Refining a helical minibinder against a cyclic nucleotide-binding domain

A lone tryptophan near the end of the target chain marks this site, on a loop beside a largely hydrophobic surface of helices and strands. The target is a cyclic nucleotide-binding domain-containing protein from Alphaproteobacteria, and a 66-residue minibinder meets it with two helices. Nothing here was measured: the structures and outcomes alike are computed predictions.

Target sequence: MHCNSLNNNHTNILSSSKKTQLFRKNQTIYSEKEKINNIFIILDGFVESSSSKKCSQKKITLQKGSSLGLIDTILDRPYSRNMCAKSTVSLAVIDKDFLKDILFNNSFSSVLIKSLVIDIDNKYPHTWS

Starting binder: VSAKEEIVSLPIKFLKLLQRLIFAAWENSQGKESSEEIAEILQELLESLKEIRKIRRKEEKAPEAQ

The two are predicted to dock like this:
Amino acid sequence: MHCNSLNNNHTNILSSSKKTQLFRKNQTIYSEKEKINNIFIILDGFVESSSSKKCSQKKITLQKGSSLGLIDTILDRPYSRNMCAKSTVSLAVIDKDFLKDILFNNSFSSVLIKSLVIDIDNKYPHTWS
Amino acid sequence: VSAKEEIVSLPIKFLKLLQRLIFAAWENSQGKESSEEIAEILQELLESLKEIRKIRRKEEKAPEAQ
């Protein structure tokens, strides 16, 4: 008897049925200016980060362990870069409200965190998203 | 390189801890037992924010020495 897939239905009860998302090479993950709903973490593969803005035109390759949309979520702004799979890519999918719940349920100062993130975003506009 | 690298690396350390926290919490929501790990990361994040705040307060009070 095969295990009933660990009762995968339990994972489908959550508001999001997509907890891991797969992308093929050259598939768009998200685009700059798109409304943000999710943060992603690269579980496997390579993602190319780019922007059409002249001050941010450098393409950066991101790999396992990198987050996508983390800074954008903290700053309450649309996705600031284009993200494209440069290999087969597996992403953890995190609702942005889940992040906010983690931070603020543990008495973290939102003012300090946003100020820190703004400084990083200004200093490293190509590296973090 | 060393002193200046330390000051610049502190905000990056904070973001990496935040990435670790988010990933650990995501794994926990997927059924992994990681509450002790999450508690440790939260403590490290709080300590990192305290350190950043101390440095920023020193910078506000010190004359702008080059």

Each candidate is made from the incumbent, the best design so far, and compared with it. Swaps are always in the binder.

The first candidate combines Phe23Met and Leu45Phe. Phe23, on helix 1, rests on target Ile41 and Leu43, and Leu45, on helix 2, meets target Phe108. In prediction, this variant looks like a worse binder than the start. Met23 keeps the same partners, while Phe45 trades Phe108 for target Ile113. Either that trade or the loss of the ring at 23 could be responsible.

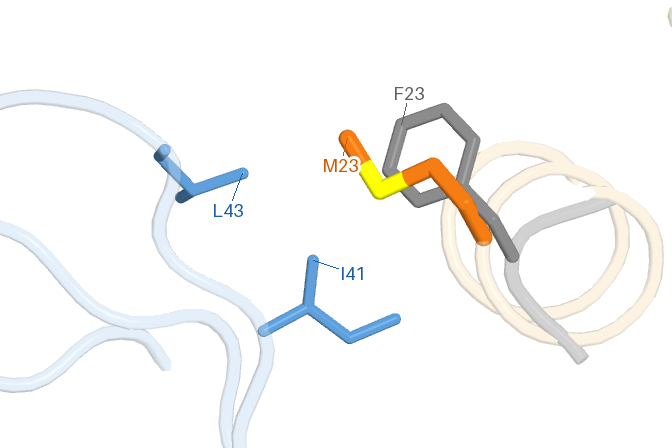
Phe23Met beside target Ile41 and Leu43, with the old side chain gray, the new one orange and target residues blue. In every panel, a dashed line is a polar contact in that particular model; only those that persist from model to model count as bonds in the text.

Next come Leu18Lys and Arg56Gln. Leu18 sits against target Leu70 and Leu103, while Arg56 hydrogen-bonds to target Ser115 and forms a salt bridge with Asp119. I'd call this pair a heavy loser for predicted binding. The binder can no longer be placed reliably, so there are no contacts to read, but I suspect the cost of burying a charge among leucines.

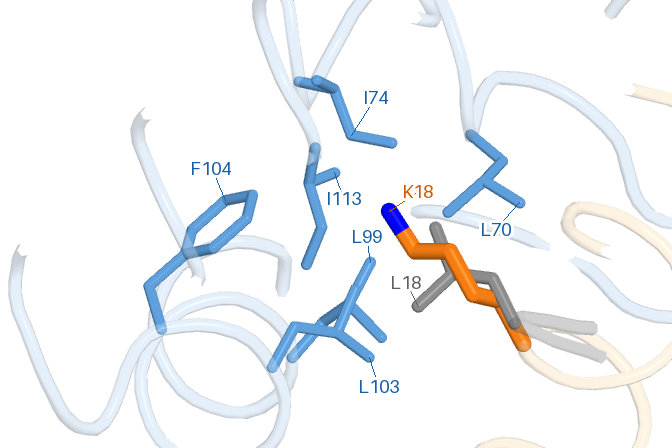
Leu18Lys among target Leu70, Ile74, Leu99 and Leu103.

Leu46Glu alters a helix 2 residue that leans on target Phe108. The swap is predicted to favor binding, and it becomes the incumbent. Glu46 still lies against the ring, while binder Phe23 loses touch with target Leu43. The contacts don't explain the gain, though glutamate may suit a rim position, offering its methylenes to the ring and its charge to water.

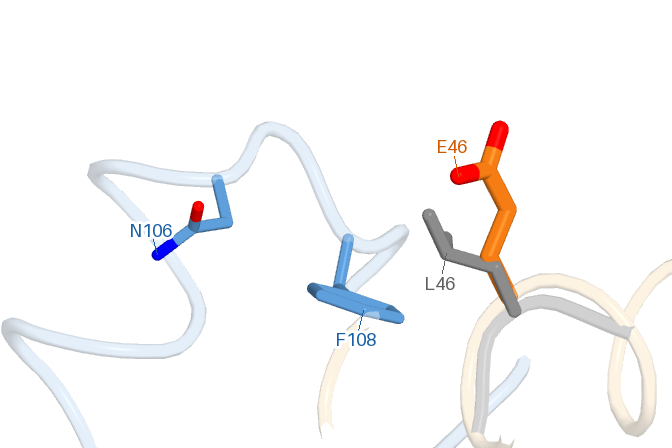
Leu46Glu near target Asn106 and Phe108.

Phe23Asp and Arg53Gln replace residues that touch target Ile41 and Leu112, respectively. The change seems to hurt modelled binding badly. Both new side chains only graze those partners, and binder Leu15 and Gln19 lose some packing too. A short carboxylate facing a hydrophobic strand is a plausible cause, although the swaps aren't separated.

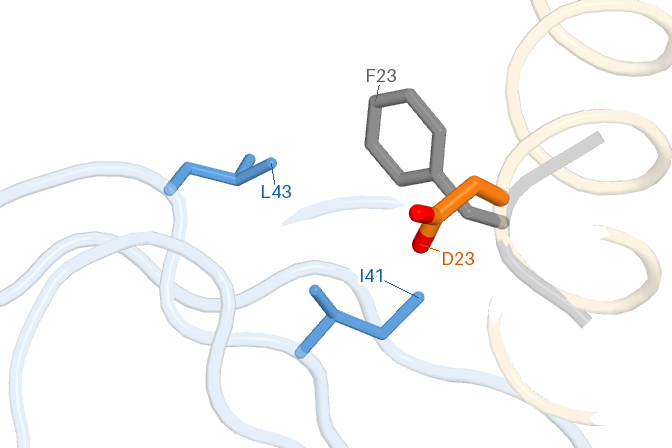
Phe23Asp opposite target Ile41 and Leu43.

Val1Pro comes with Pro11Glu. Val1 has no lasting contact, and Pro11, in helix 1, rests on target Leu116 and Ile120. This variant looks like a better binder in prediction, so both swaps carry forward. Pro1 stays clear of the target. Glu11 keeps the old partners and adds target Asp119, despite their like charges, and binder Val8 picks up target Tyr124. Removing a proline may steady the helix, but I can't credit either swap alone.

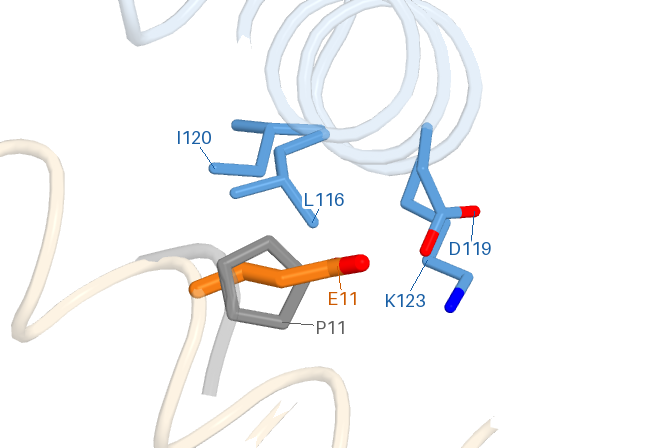
Pro11Glu with target Leu116, Asp119, Ile120 and Lys123.

Gln19Glu changes a helix 1 residue that hydrogen-bonds to target Ser67 and lies against Trp128. I'd call it neutral for predicted binding, and the incumbent stays. Glutamate preserves these contacts, presumably because it has nearly the same shape and can still accept a hydrogen bond.

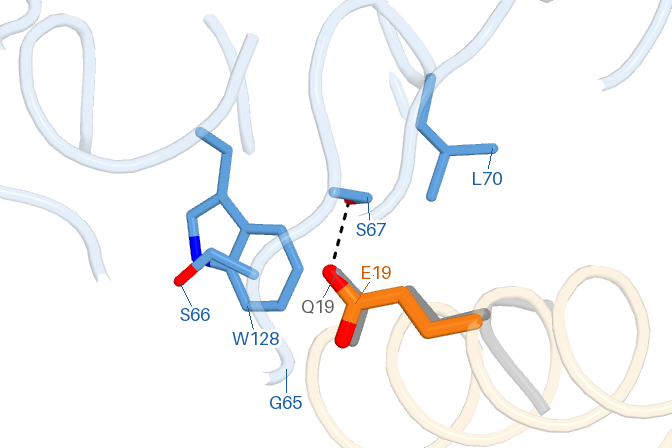
Gln19Glu beside target Gly65, Ser67 and Trp128.

Val8Ala and Arg56Asn shorten a side chain on each helix. Val8 contacts target Lys123 and Tyr124, and Arg56 now hydrogen-bonds to the side chain and backbone of target Ser115. Together they have a neutral influence on computed binding and aren't kept. Ala8 just brushes Tyr124 and Asn56 has no steady partner, which suggests that these peripheral contacts are dispensable.

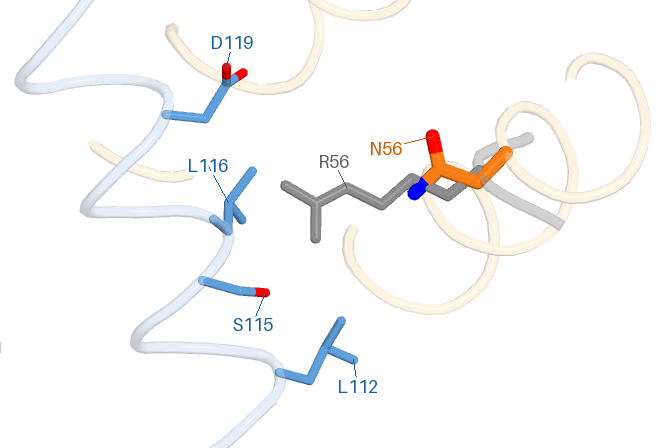
Arg56Asn near target Leu112, Ser115, Leu116 and Asp119.

Leu49Ile moves the branch point of a helix 2 side chain nestled against target Phe108, Leu112 and Ile113. The change seems to hurt predicted binding. Ile49 keeps Leu112 but exchanges the others for target Leu116, and binder Trp26 loses its hydrogen bond to the backbone of target Lys19. With hydrophobicity so similar, shape is the likely explanation.

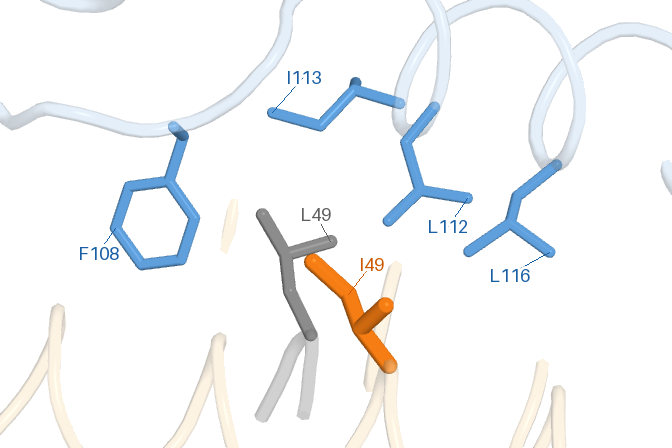
Leu49Ile among target Phe108, Leu112, Ile113 and Leu116.

Phe23Met returns, now with Leu42Phe. Phe23 touches target Ile41, while Leu42, on helix 2, meets the target loop at Asn106 and Phe108. As modelled, this variant looks like a worse binder than the incumbent. Met23 adds target Leu43 and Phe42 adds target Ile102, so extra contact evidently needn't mean a better fit. Both candidates carrying Met23 fall short, hinting at a preference for phenylalanine, though neither isolates it.

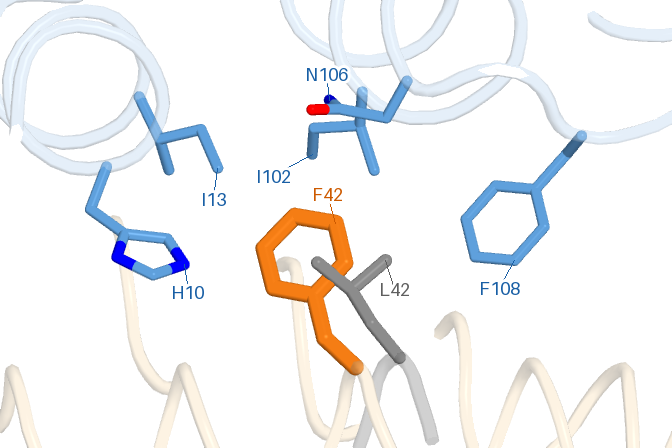
Leu42Phe beside target Ile102, Asn106 and Phe108.

Ile22Val is paired with Arg53Phe. Ile22, on helix 1, contacts target Ile41 and Leu99, and Arg53 now only skims target Leu112. I'd call the pair neutral for expected binding, and it is set aside. Val22 keeps its partners and adds target Ile94, while Phe53 settles onto Leu112. Position 22 apparently tolerates a smaller nonpolar residue.

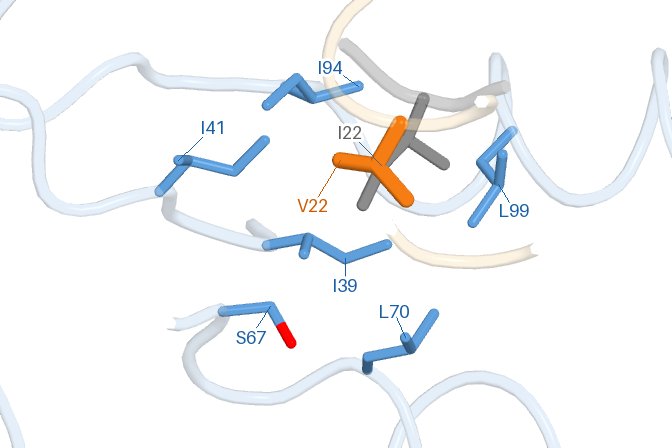
Ile22Val facing target Ile41, Ile94 and Leu99.

Gln30Asn and Gly31Lys sit where helix 1 runs into the loop. Gln30 lightly touches target Lys19 and Thr20, and Gly31 has no regular partner. The swaps have no clear influence on predicted binding, so the incumbent stands. Asn30 reaches target Ser17 and Lys31 remains free, as one might expect at the fringe of an interface.

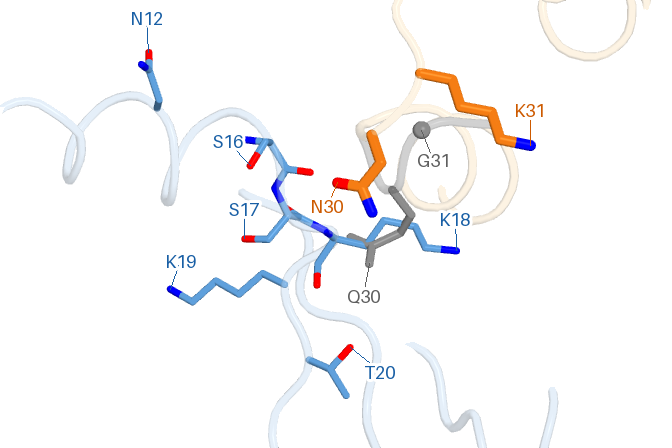
Gln30Asn and Gly31Lys near target Ser17, Lys18, Lys19 and Thr20.

Gln19His and Arg56Met replace the residues that hydrogen-bond to target Ser67 and Ser115, respectively. The change seems to do little to computed binding and isn't adopted. His19 bonds instead to the backbone of target Gly65 and touches Ile41, while Met56 scarcely reaches target Leu112. Histidine may simply substitute one polar contact for another, and Arg56 again appears optional.

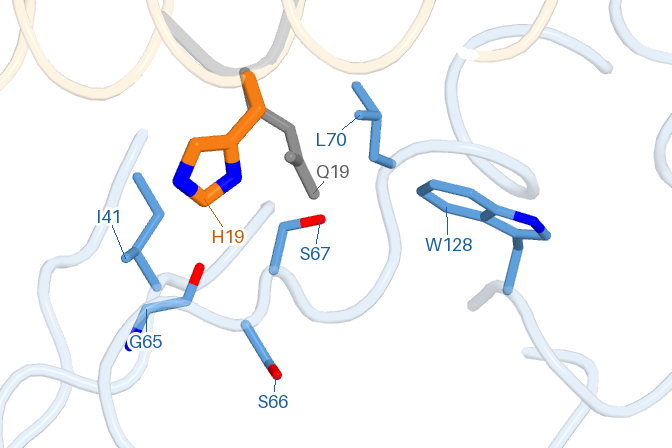
Gln19His with target Ile41, Gly65, Ser67 and Trp128.

Glu11Tyr and Ile22Lys both fall on helix 1. Glu11 lies along target Leu116, Asp119 and Ile120, and Ile22 against target Ile41 and Leu99. This variant looks like a far worse binder in prediction. No trustworthy arrangement of the complex emerges. Lysine in a hydrophobic patch is my main suspect, but the bulky tyrosine could contribute.

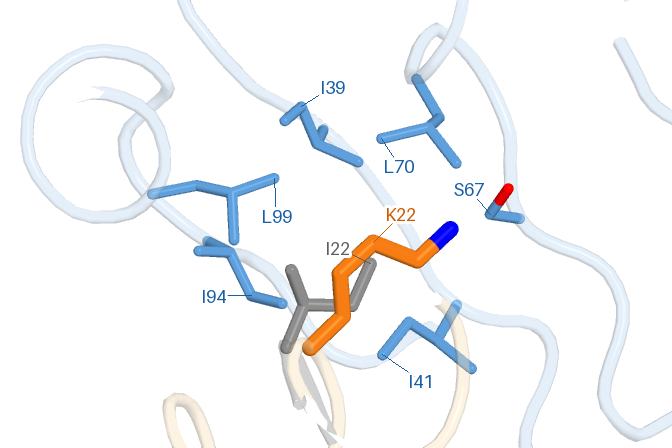
Ile22Lys among target Ile41, Leu70, Ile94 and Leu99.

Leu21Phe and Arg53Tyr put a ring on each helix. Leu21 rests on target Ile102, and Arg53 grazes target Leu112. I'd call this a loser for predicted binding, by a wide margin. Phe21 keeps Ile102 and Tyr53 makes only glancing contacts, but the whole binder shifts, and its Ala25 leaves target Phe98. Since phenylalanine was tolerated at 53, crowding at 21 is a reasonable, if unproven, explanation.

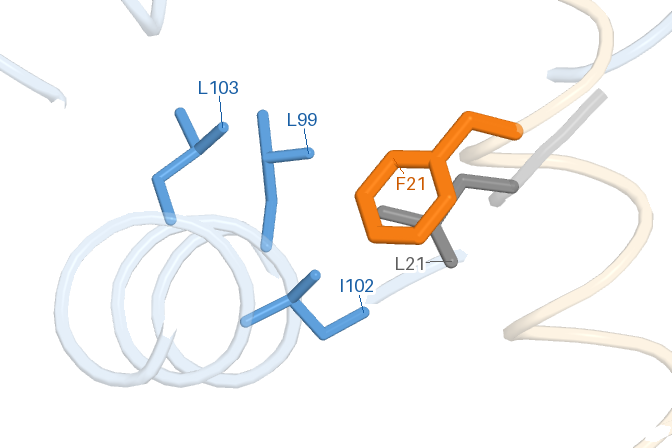
Leu21Phe against target Leu99, Ile102 and Leu103.

Leu15Asn comes with Gln30Leu. Leu15, in helix 1, contacts target Ile71, Ile120 and Trp128, while Gln30 brushes target Lys19 and Thr20. The pair is predicted to disfavor binding. Asn15 retains only Trp128, and Leu30 lies against Lys19. A polar amide probably serves poorly beside the target's isoleucines.

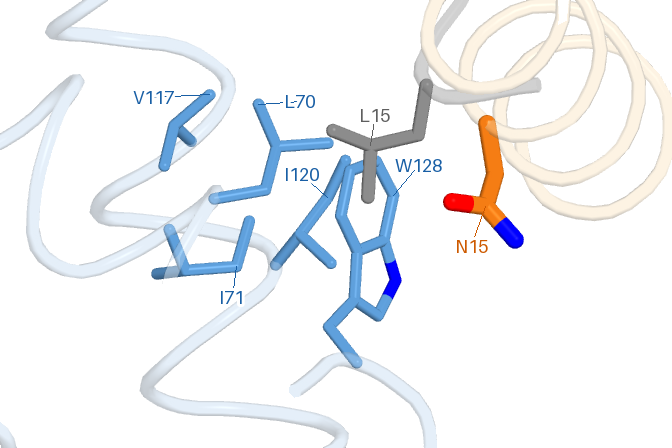
Leu15Asn near target Ile71, Ile120 and Trp128.

Leu15Val and Ile22Ala trim the helix 1 face, where Leu15 meets target Ile71, Ile120 and Trp128 and Ile22 meets target Ile41 and Leu99. The change seems to help predicted binding, and this candidate becomes the incumbent. Val15 holds Ile120 and Trp128, while Ala22 hardly reaches its neighbors. Elsewhere, binder Ile12 gains target Trp128, binder Leu18 gains target Ile74, and binder Glu11 leaves the like charge of target Asp119 and hydrogen-bonds to Tyr124. Smaller nonpolar side chains may let the helix seat better, though neither swap was tried alone.

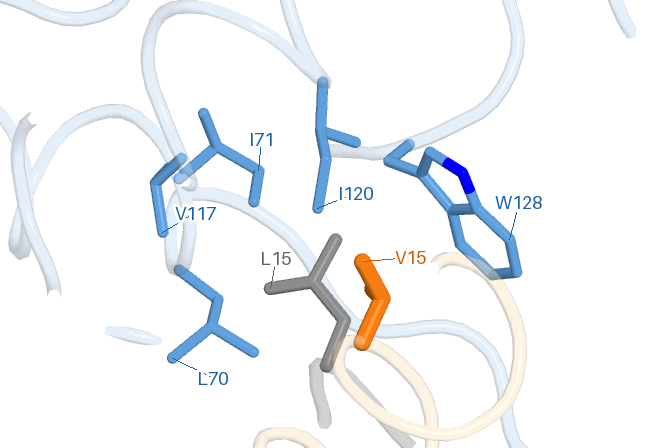
Leu15Val near target Ile71, Ile120 and Trp128.

That candidate is the best overall, carrying Val1Pro, Pro11Glu, Leu15Val, Ile22Ala and Leu46Glu. It is predicted to be a far better binder than the start, and its interface is modelled with confidence.

Final binder: PSAKEEIVSLEIKFVKLLQRLAFAAWENSQGKESSEEIAEILQELEESLKEIRKIRRKEEKAPEAQ

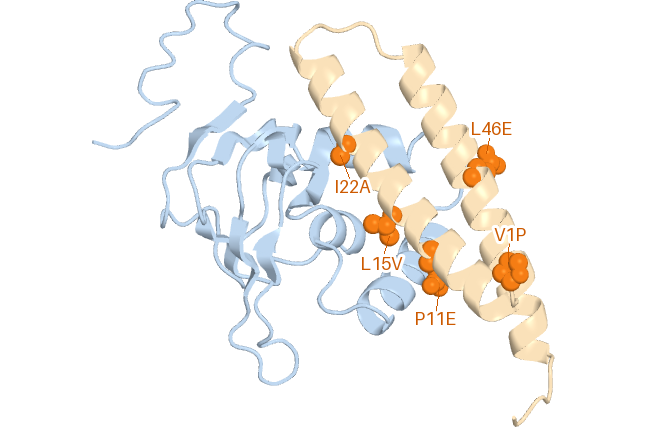
The whole final complex, with the target pale blue, the binder pale orange and side chains that differ from the start as orange spheres.

The predictions favor a hydrophobic face of well-matched size with polar edges. On binder helix 1, Val15 meets target Ile120 and Trp128, Leu18 and Leu21 gather around target Leu103, and position 22 can be as small as alanine. Binder Phe23 and Trp26 cover the target strands at Ile41, Leu43 and Ile94. On helix 2, Leu42 and Leu45 meet the target's Asn106 and Phe108 loop, and position 49 prefers leucine to isoleucine against target Leu112.

Polar residues fit around that core: binder Glu11 by target Lys123 and Tyr124, Glu46 beside target Phe108, and a hydrogen-bonding residue at 19 near target Ser67. Binder positions 8, 30, 31 and 56 appear forgiving. With the caution that most swaps came in pairs, the predictions argue against charge at 18, 22 or 23, a polar residue at 15, giving up the ring at 23, and aromatic bulk in place of the leucines at 21, 42 and 45.